The target was an HTH marR-type domain-containing protein from Pseudomonadota.

Target sequence: MRSNVARKQQEPKSASSPASRPYRIEEQVGYLLRRAHQRASAIFQVSIGDPNITPTQYSSMVKLNEYTELSQNLLGRLVGMDKATMQGVVRRLKERGLVDSRPDPGDARRTLLSLTTEGQRLVNKLLINGPAVSRETMKPLTAQEQRQLLDLLSKIA

Starting minibinder sequence: MTLEEKMEKFYEKFKAILESDDDDVNMFDVLEEIFGDDFEDLDDAWEAFLSWLRENGYDYYPDY

All structures and binding outcomes here were computed, and none was checked by experiment.

The binder was altered by L18D+D21W, and its predicted grip on the target loosened. In the starting design, which served as the reference, L18 in helix 1 rested against target D82 and A84, and the backbone of loop residue D21 hydrogen-bonded to target N73. The variant could not be placed reliably on the target, and the two substitutions could not be judged separately. Neither was kept.

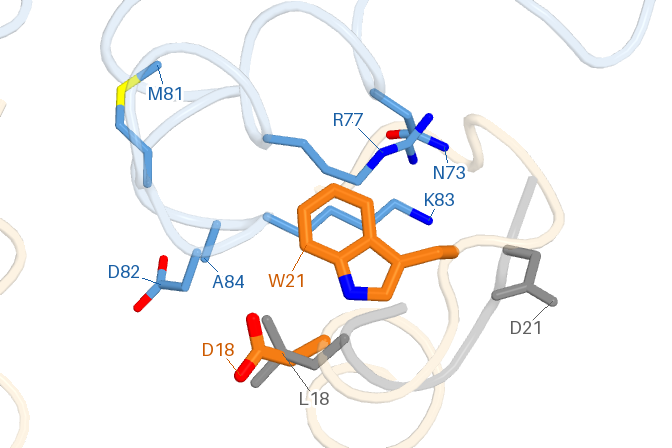
L18D+D21W is shown near target N73, D82, K83 and A84, with old side chains in gray, new ones in orange and target residues in blue. Only one of the repeated predictions is pictured each time, with dashes for its possible hydrogen bonds; the text goes by what most predictions agree on, which may be fewer bonds.

I17M was predicted to be neutral for binding. In helix 1, I17 only grazed target K83 and Q87. Methionine reached target A84 and its backbone hydrogen-bonded to target K83, while binder M27 gained contact with target Q87. These additions brought no clear benefit, so isoleucine stayed.

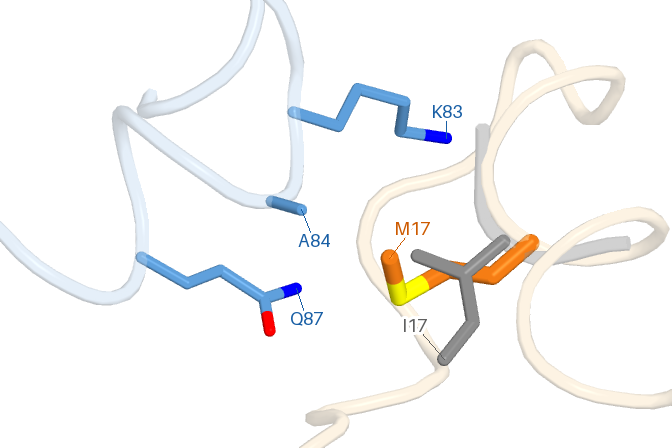
I17M is shown with target K83, A84 and Q87.

Carrying F28Y+D63F, the binder was predicted to be weaker than the reference. F28 in helix 2 had lain across target Q87, G88 and R91, while D63, near the C terminus, touched target T56 and hydrogen-bonded to it through the backbone. The variant's pose was too uncertain to show whether the added hydroxyl or the new aromatic ring was at fault. Both were dropped.

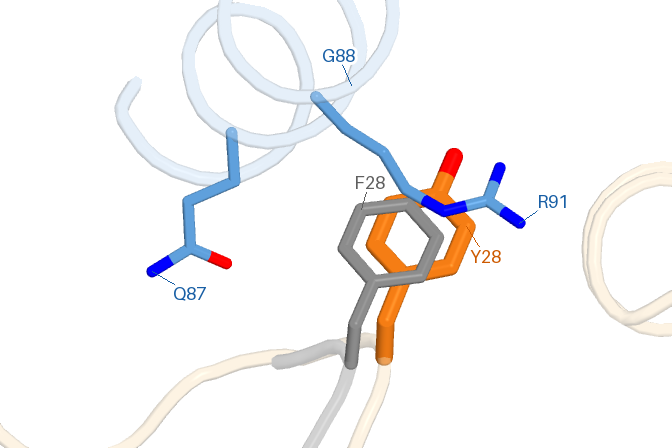
F28Y is shown with target Q87, G88 and R91.

Versus the reference, the G57A variant was predicted to be much the weaker binder, and it was discarded. Binder G57 sat in a loop without lasting target contact, and the variant had no dependable pose, so contacts did not explain the loss. Glycine allows backbone angles that alanine disfavors, and the loop may have needed them.

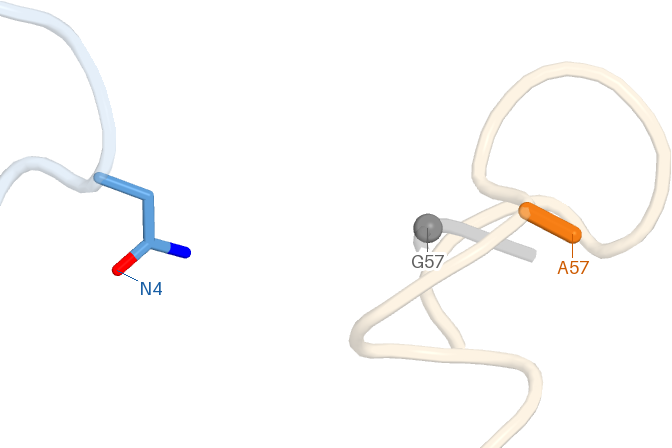
G57A is shown with target N4.

The binder was altered by L18D alone, which loosened its modelled grip. Again no reliable pose emerged. The substitution replaced a hydrophobic side chain touching target D82 and A84 with a carboxylate, probably costing nonpolar contact and bringing like charges together. It was thus harmful even without D21W, and leucine was retained.

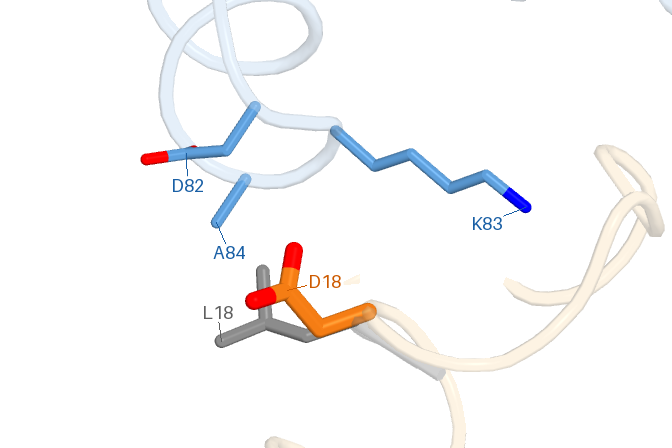
L18D is shown with target D82, K83 and A84.

D24N was favorable for predicted binding. In the loop after helix 1, D24 had leaned on target R109 and shared a backbone hydrogen bond with it. Asparagine, whose amide can donate hydrogen bonds, bonded to the backbone of target A108 instead. Binder D21 gave up its backbone bond to target N73, took over the salt bridge to target R109 from binder D22, and gained a backbone bond to target R110. Binder I17 settled against target K83, while binder D23 lost its packing with target N73. The gain may have come from this wider rearrangement. The variant became the reference.

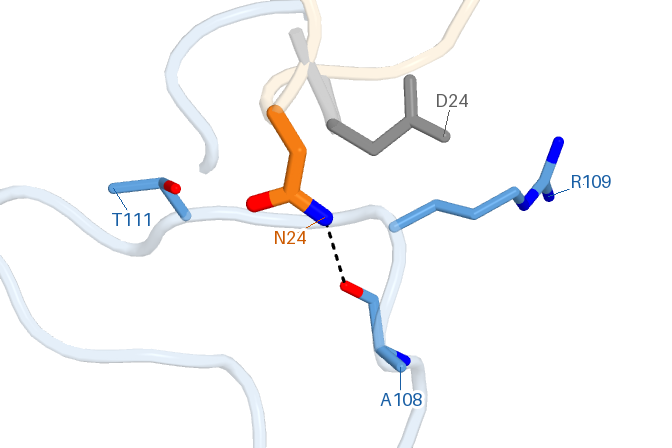
D24N is shown with target A108, R109 and T111.

Carrying M27V, the binder was expected to be stronger than the reference. M27 in helix 2 had touched target A84 and made a backbone hydrogen bond to target Q87. Valine preserved both and also nestled against Q87. Binder V25 gained a backbone bond to target K83, and binder N26 met target Q87, suggesting that the compact, branched side chain let this stretch sit closer. M27V was carried forward.

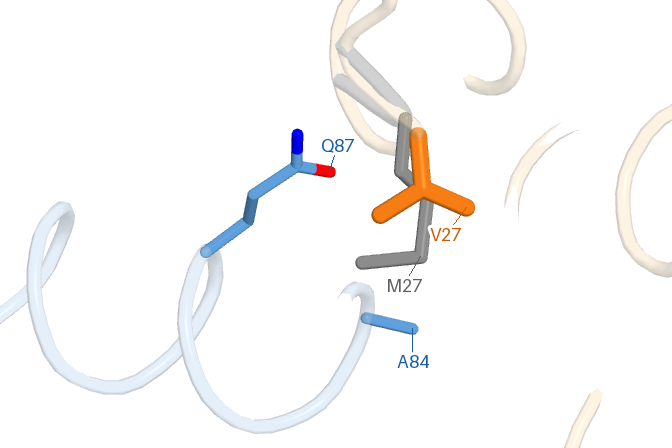
M27V is shown with target A84 and Q87.

Versus the reference, the V30A+W46F variant was computed to be the stronger binder, and it became the new reference. Position 30 in helix 2 made no persistent target contact before or after, and position 46 in helix 3 only brushed target A84 with either ring. Binder Y60 and Y64 even lost their contacts with target T85, so the interface did not account for the gain. The smaller side chains may have adjusted the binder's own packing, but neither could be credited alone.

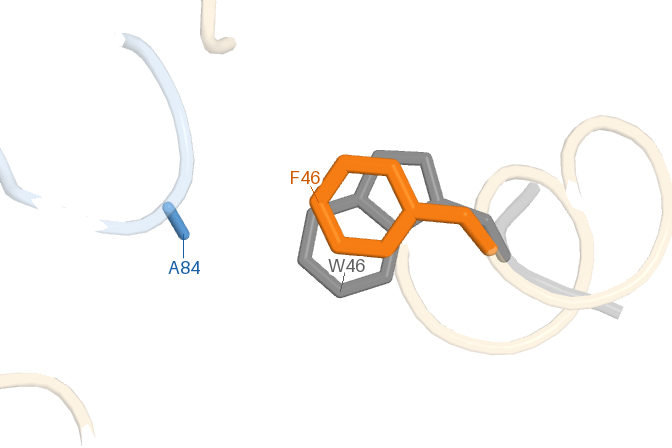
W46F is shown with target A84.

The binder was altered by V27A+F28L, and its predicted grip loosened sharply. Alanine still touched target A84 and kept the backbone bond to target Q87, but no longer packed against Q87. Leucine reached target Q87 and R91 but left G88 uncovered, and binder D23 lost its packing with target T111. Shrinking both helix 2 side chains probably left this surface poorly filled. The pair was rejected.

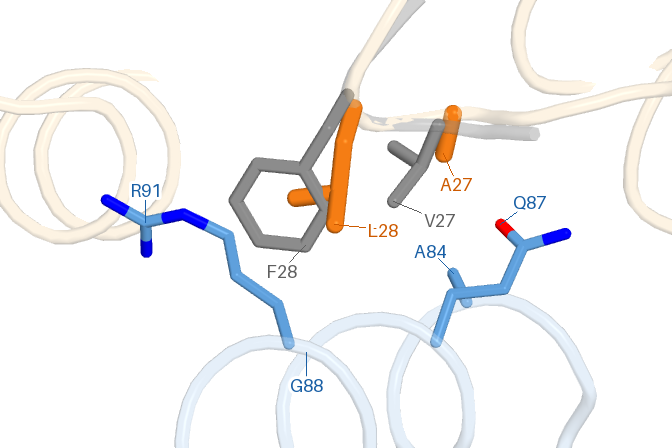
V27A+F28L is shown with target A84, Q87, G88 and R91.

V25E+D63R was neutral for modelled binding. Loop position 25 kept its backbone bonds to target K83 and Q87, which apparently did not require valine. Position 63 left target T56, and as arginine it lay against target D82, with backbone bonds to target D82 and T85. Binder I17 gained a backbone bond to target K83, while binder V27 lost packing with target Q87. The exchanges seemed to balance, and the reference stood.

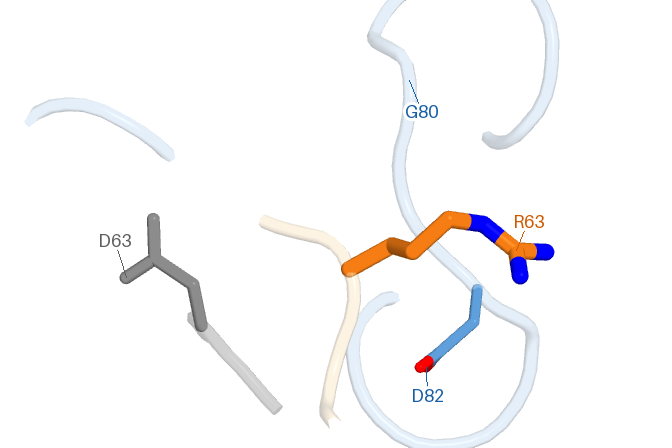
D63R is shown near target G80 and D82, with the old binder laid onto the new pose.

Carrying Y64F, the binder was predicted to be about as strong as the reference. The terminal Y64 had rested on target G88, V89 and R92, with a backbone bond to target Q57. Phenylalanine traded V89 for target T85 and added backbone bonds to target T54 and T56. The hydroxyl appeared dispensable, but removing it offered no clear advantage, so tyrosine remained.

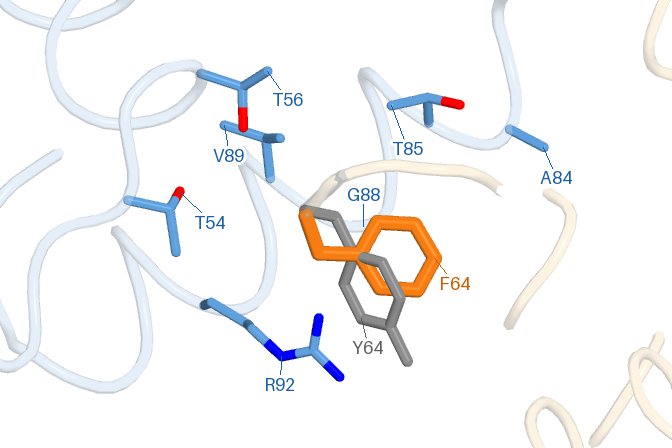
Y64F is shown with target T54, T56, T85, G88, V89 and R92.

Versus the reference, the S20P variant was expected to bind far more weakly. S20, in the loop after helix 1, had hydrogen-bonded to target K83 through its backbone. With proline, no trustworthy pose was found. Its ring restricts the backbone and removes the amide hydrogen, which may have distorted the loop. Serine was kept.

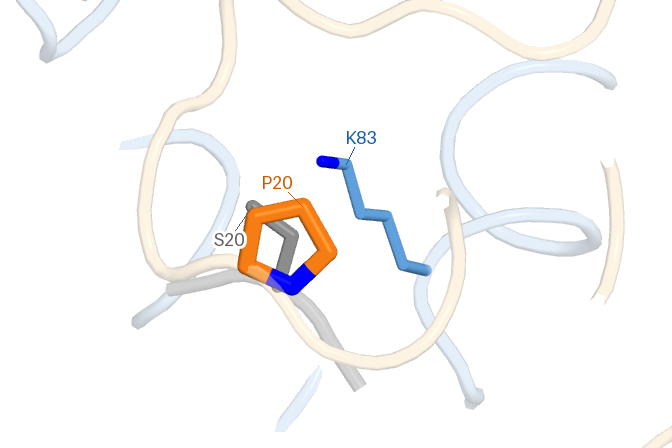
S20P is shown with target K83.

The binder was altered by S20Y+N24W, greatly loosening its computed grip. Large aromatics replaced the small polar residues that had bonded to target K83 and the backbone of target A108. Crowding in the loop was a plausible cause, but the pose was uncertain and neither substitution was tested alone. Both were discarded.

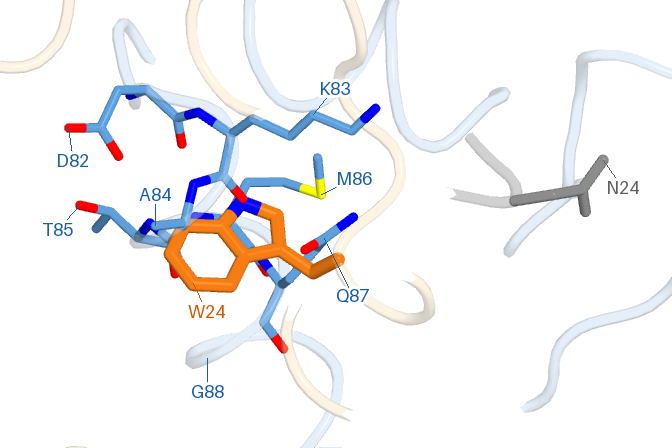
N24W is shown near target K83, A84 and Q87, with the variant laid onto the earlier design's pose.

D21A was predicted to be unfavorable for binding. In the reference, loop residue D21 formed salt bridges with target R109 and R110, a hydrogen bond to target N73 and a backbone bond to R110. Alanine merely skimmed R109, and binder D23 also lost its R110 salt bridge and its bond to the N73 backbone. The carboxylate apparently helped hold the loop against these arginines, and it was retained.

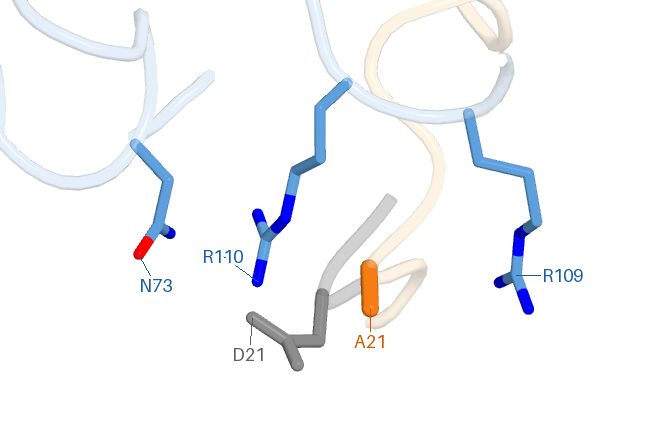
D21A is shown with target N73, R109 and R110.

Carrying D23Y, the binder was predicted to be far weaker than the reference. D23 had fitted among target Q72, R110 and T111, with a salt bridge to R110 and hydrogen bonds to the backbones of target N73 and T111. Tyrosine kept the backbone bond with target R109 but lay against target N73 and K83 instead. Binder D21 lost its links to R110, and binder V25 its bond to K83, though binder I17 gained one. The site seemed to need a short acidic group, and aspartate stayed.

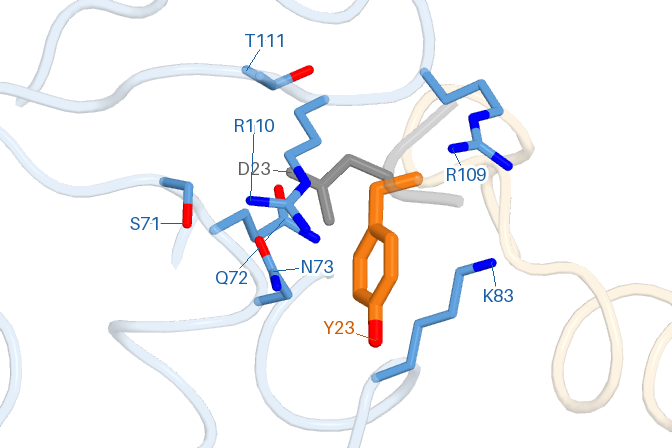
D23Y is shown with target Q72, N73, K83, R109, R110 and T111.

Versus the reference, the D22G variant was modelled as a much weaker binder. Glycine kept this loop position's backbone bond to target K83 but lost the contact with target R109. Binder D21 lost its R109 salt bridge, and binder I17 and L18 lost packing with target K83 and A84, respectively. New hydrogen bonds to target K83 and N73 did not compensate. Added flexibility and lost negative charge may both have contributed, and the variant was set aside.

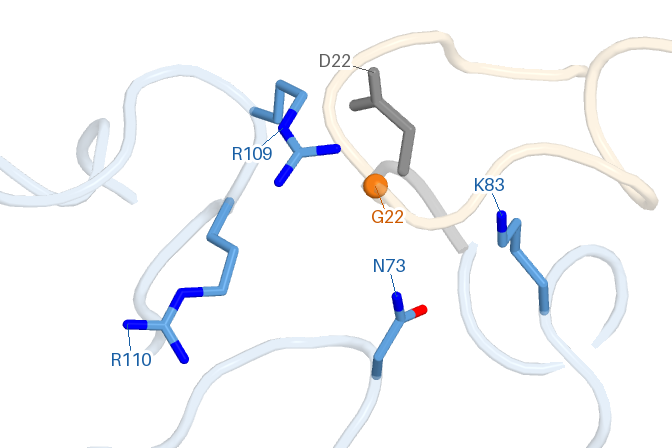
D22G is shown with target N73, K83, R109 and R110.

The binder was altered by L18V+Y60F, and its expected grip became much looser. L18 had covered target D82, K83 and A84, whereas the shorter valine scarcely reached K83 and A84. At loop position 60, phenylalanine stayed against D82 but lacked the hydroxyl that had bonded to it. Binder I17 swapped its packing on K83 for a backbone bond. Either substitution could have driven the loss, and neither was adopted.

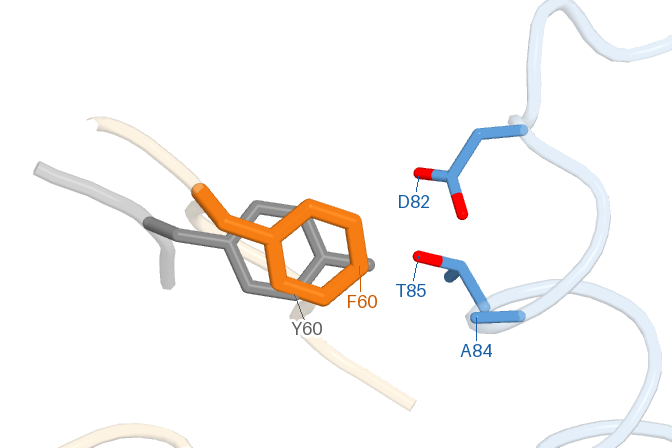
Y60F is shown with target D82, A84 and T85.

The best design overall carried D24N+M27V+V30A+W46F. It had a confidently modelled interface and was predicted to bind far better than the starting design.

Final sequence: MTLEEKMEKFYEKFKAILESDDDNVNVFDALEEIFGDDFEDLDDAFEAFLSWLRENGYDYYPDY

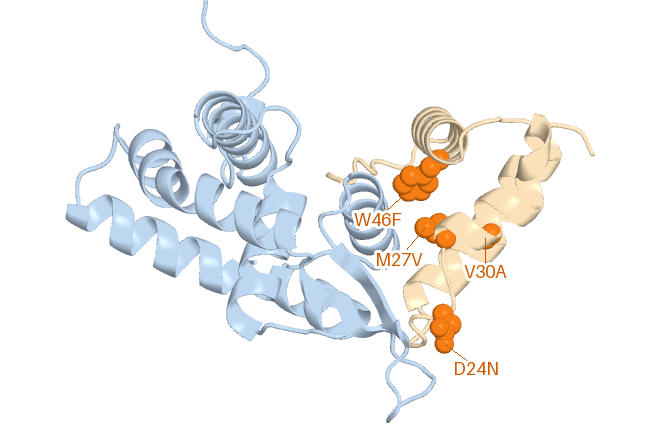
The final complex is shown with the target in pale blue, the binder in pale orange and the side chains that differ from the start as orange spheres.

Against this target, the predictions favored an acidic binder loop facing target N73, R109 and R110. Aspartate was preferred at binder positions 21, 22 and 23, serine at 20, and asparagine at 24, where it bonded to the backbone of target A108. Proline at 20, alanine at 21, glycine at 22 and the aromatics tried at 20, 21, 23 and 24 all appeared in variants predicted to bind more weakly.

Along target D82 to R91, the predictions favored well-fitted hydrophobic side chains: binder L18, V27 and F28, with Y60 offering a hydroxyl to target D82. They argued against aspartate at 18 and against the paired substitutions V27A+F28L, L18V+Y60F and F28Y+D63F. Binder F14 touched target A84, and binder D41 and D43 paired with target R91, with D43 also reaching R92, but these positions were never varied.

There was more latitude at binder positions 17 and 64, which accepted methionine and phenylalanine, respectively, and at 25 and 63, which accepted glutamate and arginine together. Away from the main contacts, the predictions favored keeping binder G57 and pairing A30 with F46.